The target was a ricin B lectin domain-containing protein from Laetiporus sulphureus 93-53.

Target sequence: MAIESNTYTIQNAYTHGYITLANANEGTPLTAGSSDSDANAQWKVTVVGNARYKIESIKYSSKFANTGYPGQLQDVVVSKSNVQEFKIVETTTSGQYNIVLTNNDLFWGFDNGEIGTPVTLRQYPTDASNKWIFAKV

Starting minibinder sequence: ELEEAIEKLKKKYGRGGKKLYEFAEKLSEENAKIVLSVAIEADKEEDYTVFQGFEDYDEDSDPELAEELLEKAKERYEEYKKR

Modelled complex:
């Protein structure tokens, strides 16, 4: 049930888009892509303790998912060289997970199914578009 | 001033900032200075993991957690001095 340290694709349970990173620049948004075979859709997810994880781009080493601390509703998840930890917690739907901030209840999600839509912080853990499927690469 | 900086960090970092300060209050003067110096520098460096590490600290927490937090703070203090 708990996500173990590994390399994953991270796919939205509702829109089916994959989380991708387009380049190595500081602050580039994490966005929806259609392919799970490109390294830009692959993430090294590492347990750091107590359901806390760091989420690092495979294609752009040392670029980590980051929202600022604390993040705010509707903030975009971006890539930065600075590490930020997130909780990954299984939902009531087996195999689907929320990715949530450690100090408030804001959840990664997509607003729509369009390619290129950014991952944003959203309010409800039960919203299907705030649920994610981690598939080992 | 130092007190104003601490209040700003407590407000900015919420529970993590508040718990870091509570932890420092229970330490020797020497160790408290280390932890607070680390907090100030971590804010400048946007090193959020320093504050995230304190989010689950409680005065009734396992003594091993307290020792780990202090050890990590000392390590980070030395790292920041080298910059």
């Amino acid at each position: 049930m708990a996500i173990e340290s590994n390399t994953y694709t991270i796919q939205n349970a509702y829109t089916h888009g994959y989380i991708t990173l387009a380049n190595a620049n500081e602050g580039t948004p994490l966005t929806a892509g259609s392919s799970d075979s490109d390294a830009n859709a692959q993430w090294k997810v590492t347990v750091v303790g107590n359901a806390r994880y760091k989420i690092e781009s495979i294609k752009y080493s040392s670029k980590f998912a980051n929202t600022g601390y604390p993040g705010q509703l509707q903030d975009v998840v971006v890539s930065k060289s600075n590490v930020q930890e997130f909780k990954i917690v299984e939902t009531t739907t087996s195999g689907q997970y929320n990715i949530v901030l450690t100090n408030n209840d804001l959840f990664w999600g997509f607003d729509n199914g369009e390619i290129g839509t950014p991952v944003t912080l959203r309010q409800y853990p039960t919203d299907a578009s705030n649920k994610w499927i981690f598939a080992k690469v | 001033e130092l007190e104003e900086a601490i209040e700003k960090l407590k407000k900015k970092y919420g529970r993590g900032g508040k718990k870091l300060y509570e932890f420092a209050e229970k330490l020797s003067e020497e160790n408290a200075k280390i932890v607070l110096s680390v907090a100030i520098e971590a804010d400048k460096e946007e090193d959020y993991t320093v504050f995230q590490g304190f989010e689950d600290y409680d005065e009734d927490s396992d003594p091993e957690l307290a020792e780990e937090l202090l050890e990590k703070a000392k390590e980070r203090y030395e790292e920041y001095k080298k910059r």

All structures and changes in binding described here were predicted, and none was measured.

## Step 1: Gln52

Arginine was put in place of binder Gln52, which lay against target Tyr69 and Glu85 and hydrogen-bonded to Thr102 and the Glu85 backbone. Computed binding went down sharply, and the starting sequence remained the working design. No reliable complex emerged, perhaps because the longer, charged side chain could not reproduce glutamine's hydrogen bonds.

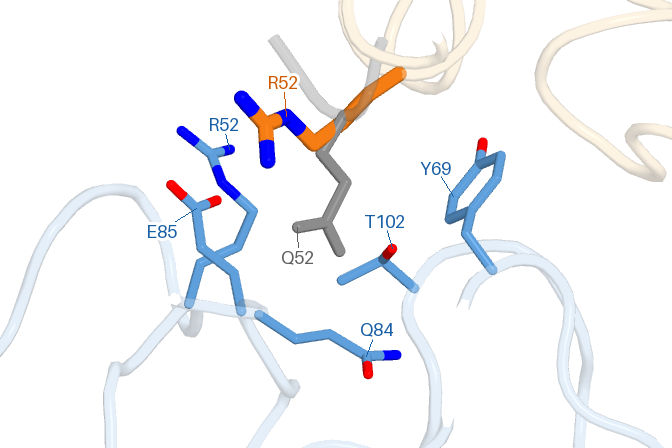
Arginine (orange) in place of binder Gln52 (gray), with target residues including Tyr69, Glu85 and Thr102 (blue). Only one of the repeated predictions is pictured each time, with dashes for its possible hydrogen bonds; the text follows the consensus of the predictions, so the two can differ.

## Step 2: Gln52 and Glu55

Histidine in place of binder Gln52 was paired with phenylalanine in place of Glu55, which formed a salt bridge with target Arg52, hydrogen-bonded to Tyr69 and Thr102, and touched Asn103. The pair was predicted to be damaging and was dropped. The binder's placement became uncertain; lost polar contacts at either position could have been responsible.

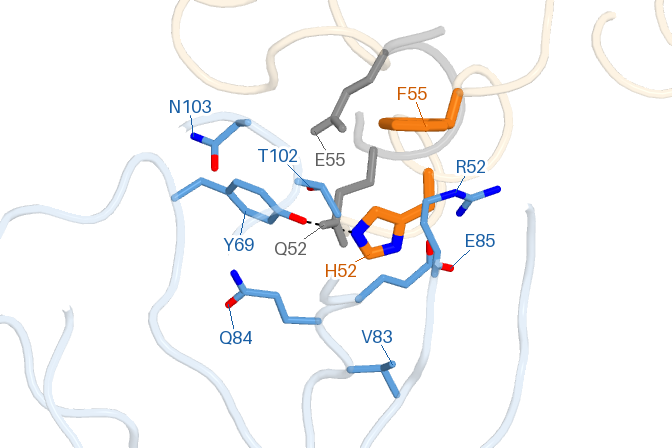
Histidine and phenylalanine in place of binder Gln52 and Glu55, near target Arg52, Tyr69, Glu85 and Thr102.

## Step 3: Tyr13

In the binder's first helix, arginine went in place of Tyr13, which rested on target Tyr69. The swap was predicted to boost binding greatly and entered the working design. Arg13 kept that contact and added a hydrogen bond to the Tyr69 backbone, probably because arginine combines a long aliphatic stem with a donor-rich tip. Nearby, binder Arg15 gained contact with target Asn103, and the backbone of binder Gly16 hydrogen-bonded to Tyr69.

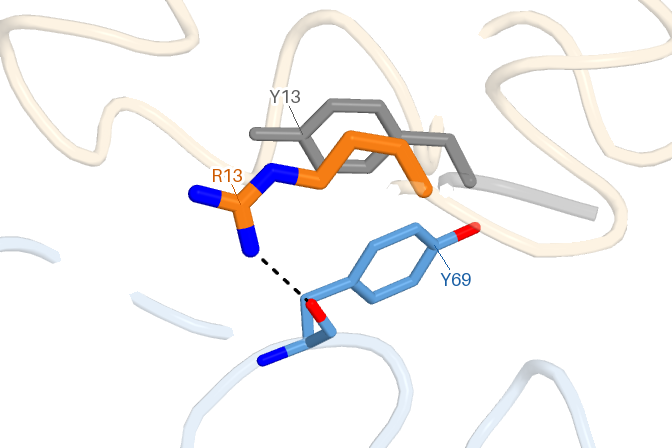
Arginine in place of binder Tyr13, beside target Tyr69.

## Step 4: Ser37 and Gly53

The binder received lysine in place of Ser37 and glutamine in place of Gly53, neither of which consistently touched the target. The result was predicted to be neutral, and the swaps were not kept. The new residues made no lasting contact either, which probably explains the indifference.

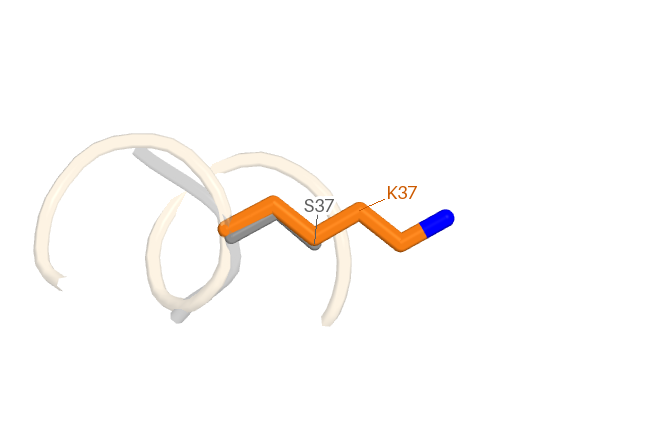
Lysine in place of binder Ser37, with no target residue close enough to draw.

## Step 5: Glu45 and Thr49

Tyrosine was tried in place of binder Glu45, which grazed target Asn82, with lysine in place of binder Thr49, which sat against target Val83 and Glu85. By the model, this variant was much less likely to bind, and it was discarded. It had no dependable binding mode. Lysine may have crowded the space that suited threonine, although the swaps were not separated.

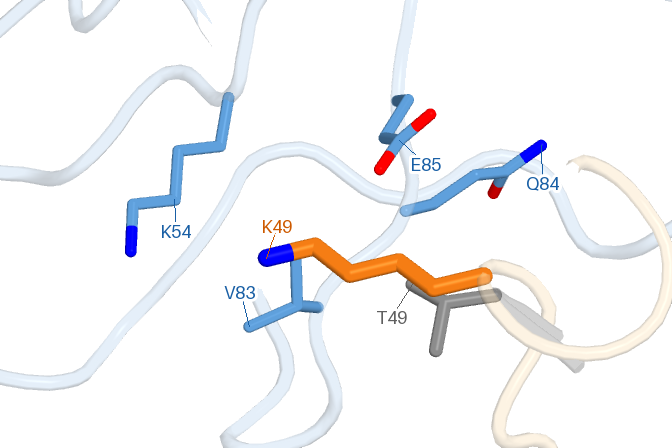
Lysine in place of binder Thr49, overlaid on the earlier design's pose near target Val83, Gln84 and Glu85.

## Step 6: Gly14 and Glu45

This step put alanine in place of binder Gly14 and methionine in place of Glu45, residues that only brushed target Pro70 and Asn82, respectively. Computed binding went down, so the working design stood. Ala14 had no persistent contact, while the Met45 backbone hydrogen-bonded to Asn82. These contacts do not explain the decline.

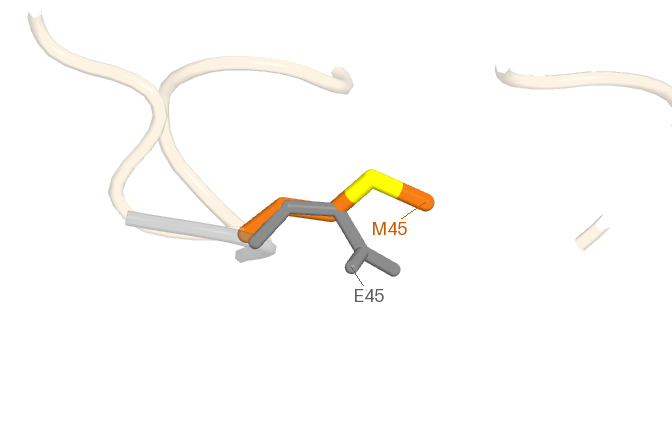
Methionine in place of binder Glu45, with no target residue close enough to draw.

## Step 7: Tyr48

Tryptophan went in place of binder Tyr48, whose ring lay against target Gly68, Tyr69 and Gln84. The swap was predicted to be highly deleterious and was set aside. The binder could not be placed reliably, suggesting that the larger ring was poorly accommodated among its existing neighbours.

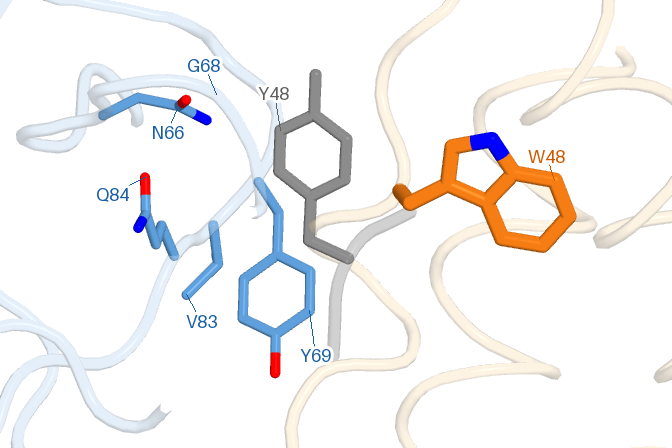
Tryptophan in place of binder Tyr48, near target Asn66, Gly68, Tyr69 and Gln84.

## Step 8: Tyr48 and Glu55

Glycine in place of binder Tyr48 accompanied aspartate in place of Glu55, altering the ring beside target Tyr69 and the acid paired with target Arg52. Together they were predicted to diminish binding greatly, and neither was retained. No clear complex formed in the model. Removing the ring, shortening the acid's reach, or both could account for this.

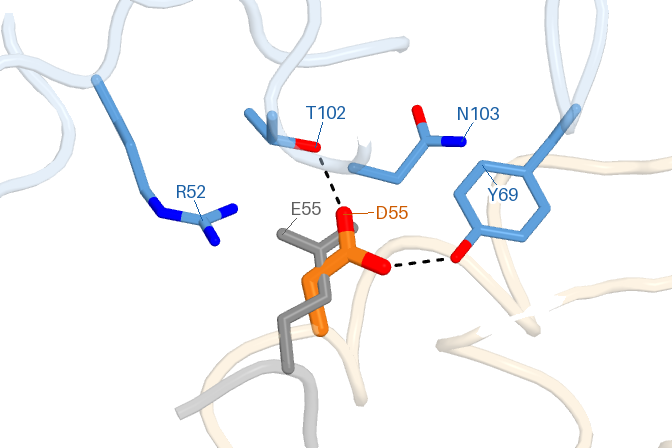
Aspartate in place of binder Glu55, near target Arg52, Tyr69, Thr102 and Asn103.

## Step 9: Gly14 and Glu55

Leucine was introduced in place of binder Gly14, at the edge of target Pro70, and serine in place of binder Glu55, the partner of target Arg52. Computed binding fell steeply, leaving the working design unchanged. The bound arrangement was unresolved. Serine lacks the charge for a salt bridge, but leucine may also have strained the binder's loop.

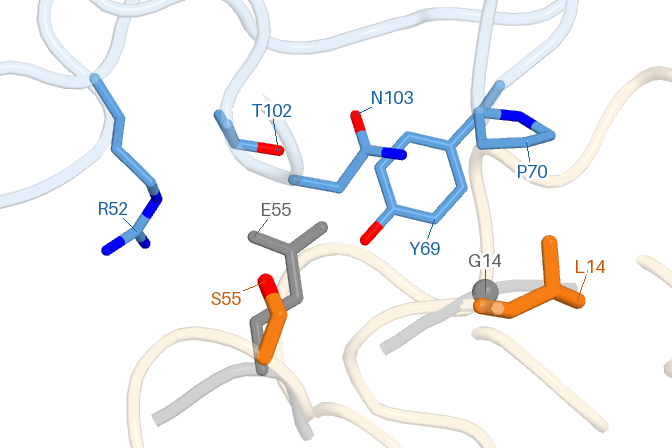
Serine and leucine in place of binder Glu55 and Gly14, near target Arg52, Tyr69, Pro70 and Thr102.

## Step 10: Asp56

Glutamate went in place of binder Asp56, a loop residue salt-bridged to target Arg52. The swap was predicted to be tolerated, with no clear gain, and was not adopted. Glu56 preserved the bridge, so either acid apparently could reach. Binder Arg15 also no longer sat close to the like-charged Arg52, without evident benefit.

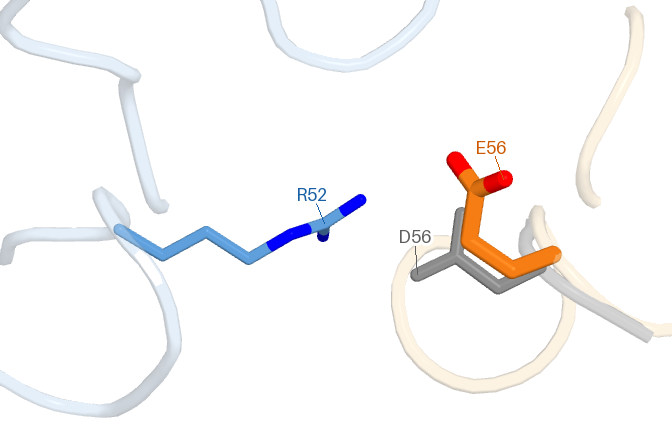
Glutamate in place of binder Asp56, beside target Arg52.

## Step 11: Lys11 and Asn31

The binder took glutamate in place of Lys11 and aspartate in place of Asn31, both positions without stable target contact. The pair was predicted to be beneficial and joined the working design. Neither new residue engaged the target, so contacts offer no explanation, though the added negative charge might have acted at longer range.

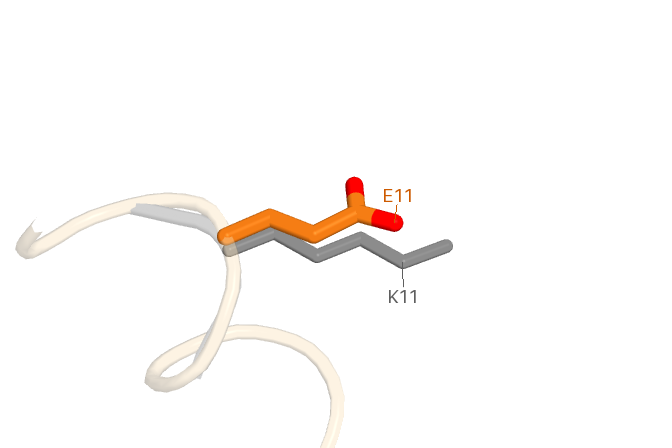
Glutamate in place of binder Lys11, with no target residue close enough to draw.

## Step 12: Tyr48

On the updated working design, tryptophan was again put in place of binder Tyr48, still resting on target Gly68, Tyr69 and Gln84. The variant was far less likely to bind, by the model, and was dropped. Its placement was again unreliable, so the added acids apparently did not help accommodate the larger ring.

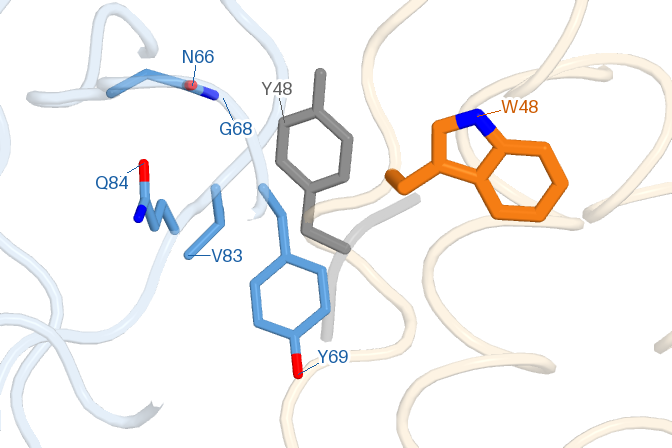
Tryptophan in place of binder Tyr48, with target Asn66, Gly68, Tyr69 and Gln84.

## Step 13: Arg13 and Tyr48

Tryptophan in place of binder Arg13 was combined with valine in place of Tyr48; both original residues touched target Tyr69. The combination was predicted to diminish binding and was not kept. Trp13 contacted Tyr69 without the backbone hydrogen bond, and Val48 reached target Tyr69 and Gln84 but not Gly68. Binder Arg15 lost a hydrogen bond to the target Asn103 backbone, while binder Thr49 and Phe51 lost contact with target Glu85 and Tyr69, respectively, suggesting a generally looser fit.

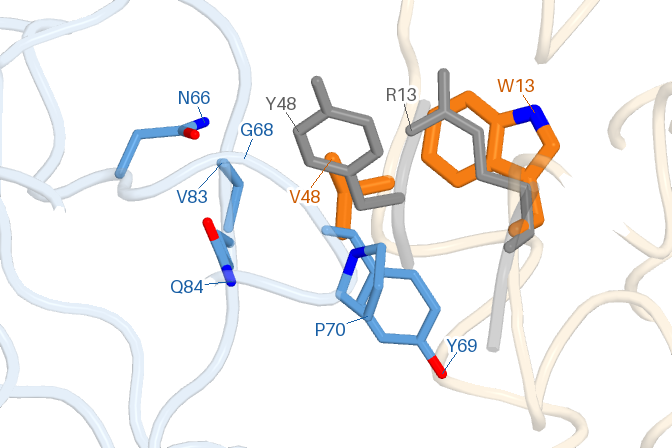
Valine and tryptophan in place of binder Tyr48 and Arg13, near target Gly68, Tyr69 and Gln84.

## Step 14: Tyr48 and Gln52

Glutamate went in place of binder Tyr48 and alanine in place of Gln52, which together spanned target Gly68, Tyr69, Gln84, Glu85 and Thr102. The swaps were predicted to be severely damaging and were rejected. No trustworthy complex remained, plausibly because aromatic packing and side-chain hydrogen bonds were removed together.

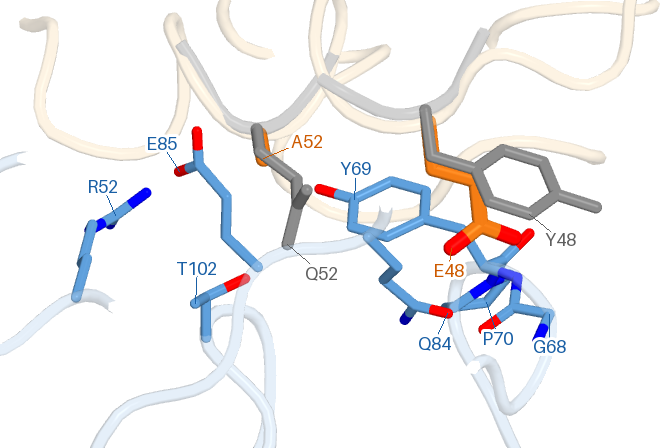
Alanine and glutamate in place of binder Gln52 and Tyr48, overlaid on the earlier design's pose near target Tyr69, Gln84, Glu85 and Thr102.

## Step 15: Arg13 and Asp56

Isoleucine was put in place of binder Arg13, which hydrogen-bonded to target Tyr69, and glutamate in place of binder Asp56, which paired with target Arg52. Computed binding went down markedly, and the working design stood. Glu56 kept the salt bridge, whereas Ile13 only lay against Tyr69, and binder Arg15 lost its hydrogen bond to target Asn103. Since Glu56 alone had been tolerated earlier, losing arginine was the likelier cause.

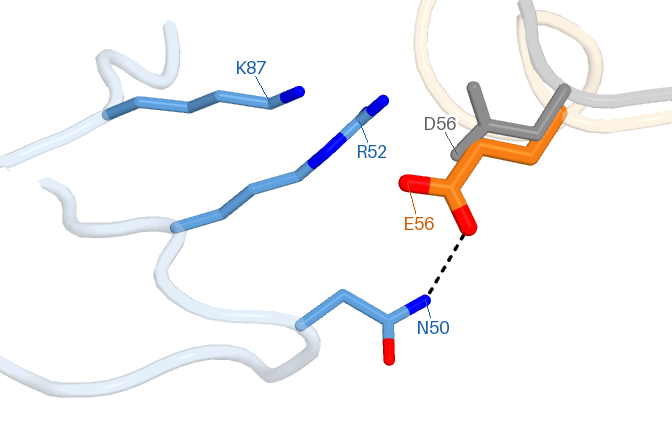
Glutamate in place of binder Asp56, near target Asn50, Arg52 and Lys87.

## Step 16: Tyr48 and Phe51

Tryptophan in place of binder Tyr48 was paired with tyrosine in place of Phe51, a helical turn away; both original rings touched target Tyr69. The pair was predicted to be advantageous and was carried forward. Trp48 kept the contacts with target Gly68, Tyr69 and Gln84 and added a hydrogen bond to Asn66. Tyr51 stayed against Tyr69, while binder Arg15 lost its hydrogen bond to target Asn103. Given step 12, Tyr51 apparently made tryptophan acceptable, although its contacts do not show how and it was never tried alone.

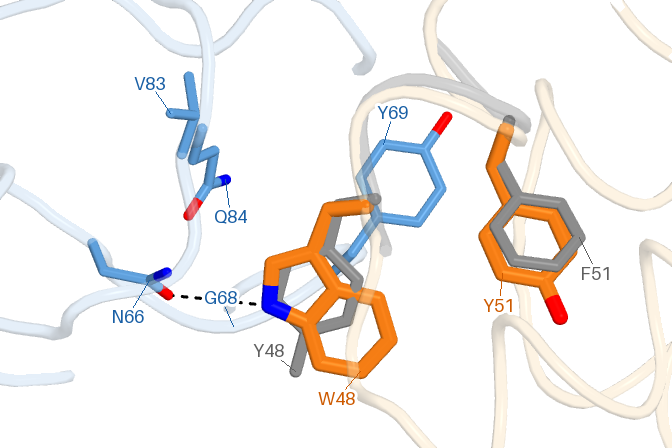
Tryptophan and tyrosine in place of binder Tyr48 and Phe51, near target Asn66, Gly68, Tyr69 and Gln84.

## The resulting design

The best design came from step 16 and carried Glu11, Arg13, Asp31, Trp48 and Tyr51. By the model, it was far more likely to bind than the start, and its interface was predicted with confidence.

Final sequence: ELEEAIEKLKEKRGRGGKKLYEFAEKLSEEDAKIVLSVAIEADKEEDWTVYQGFEDYDEDSDPELAEELLEKAKERYEEYKKR

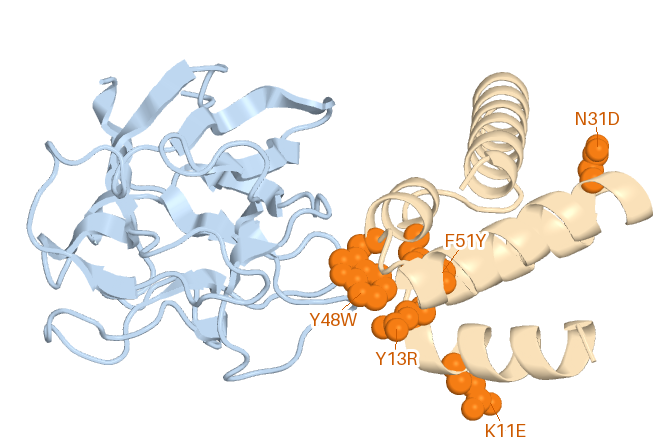
The final complex, with the target pale blue, the binder pale orange and side chains that differ from the start as orange spheres.

## What the predictions favored

The predictions favored a binder that surrounded target Tyr69, chiefly from its fourth helix. That helix supplied aromatic rings at 48 and 51, a compact threonine at 49, a hydrogen-bonding glutamine at 52 and a glutamate at 55 reaching target Arg52. Binder position 13 did best with arginine, which both packed against Tyr69 and bonded to its backbone. Flanking binder acids at 46 and 56 paired with target Lys80 and Arg52, with either acid serving at 56. Acids at binder positions 11 and 31, outside the interface, were favored when introduced together.

The predictions argued against arginine at binder position 52 and against tryptophan at 48 without tyrosine at 51. They also disfavored variants with a hydrophobic residue in place of Arg13, a larger residue at 14, a non-aromatic residue at 48, lysine at 49, or any other tested replacement of Gln52 or Glu55, although those swaps were assessed only in pairs.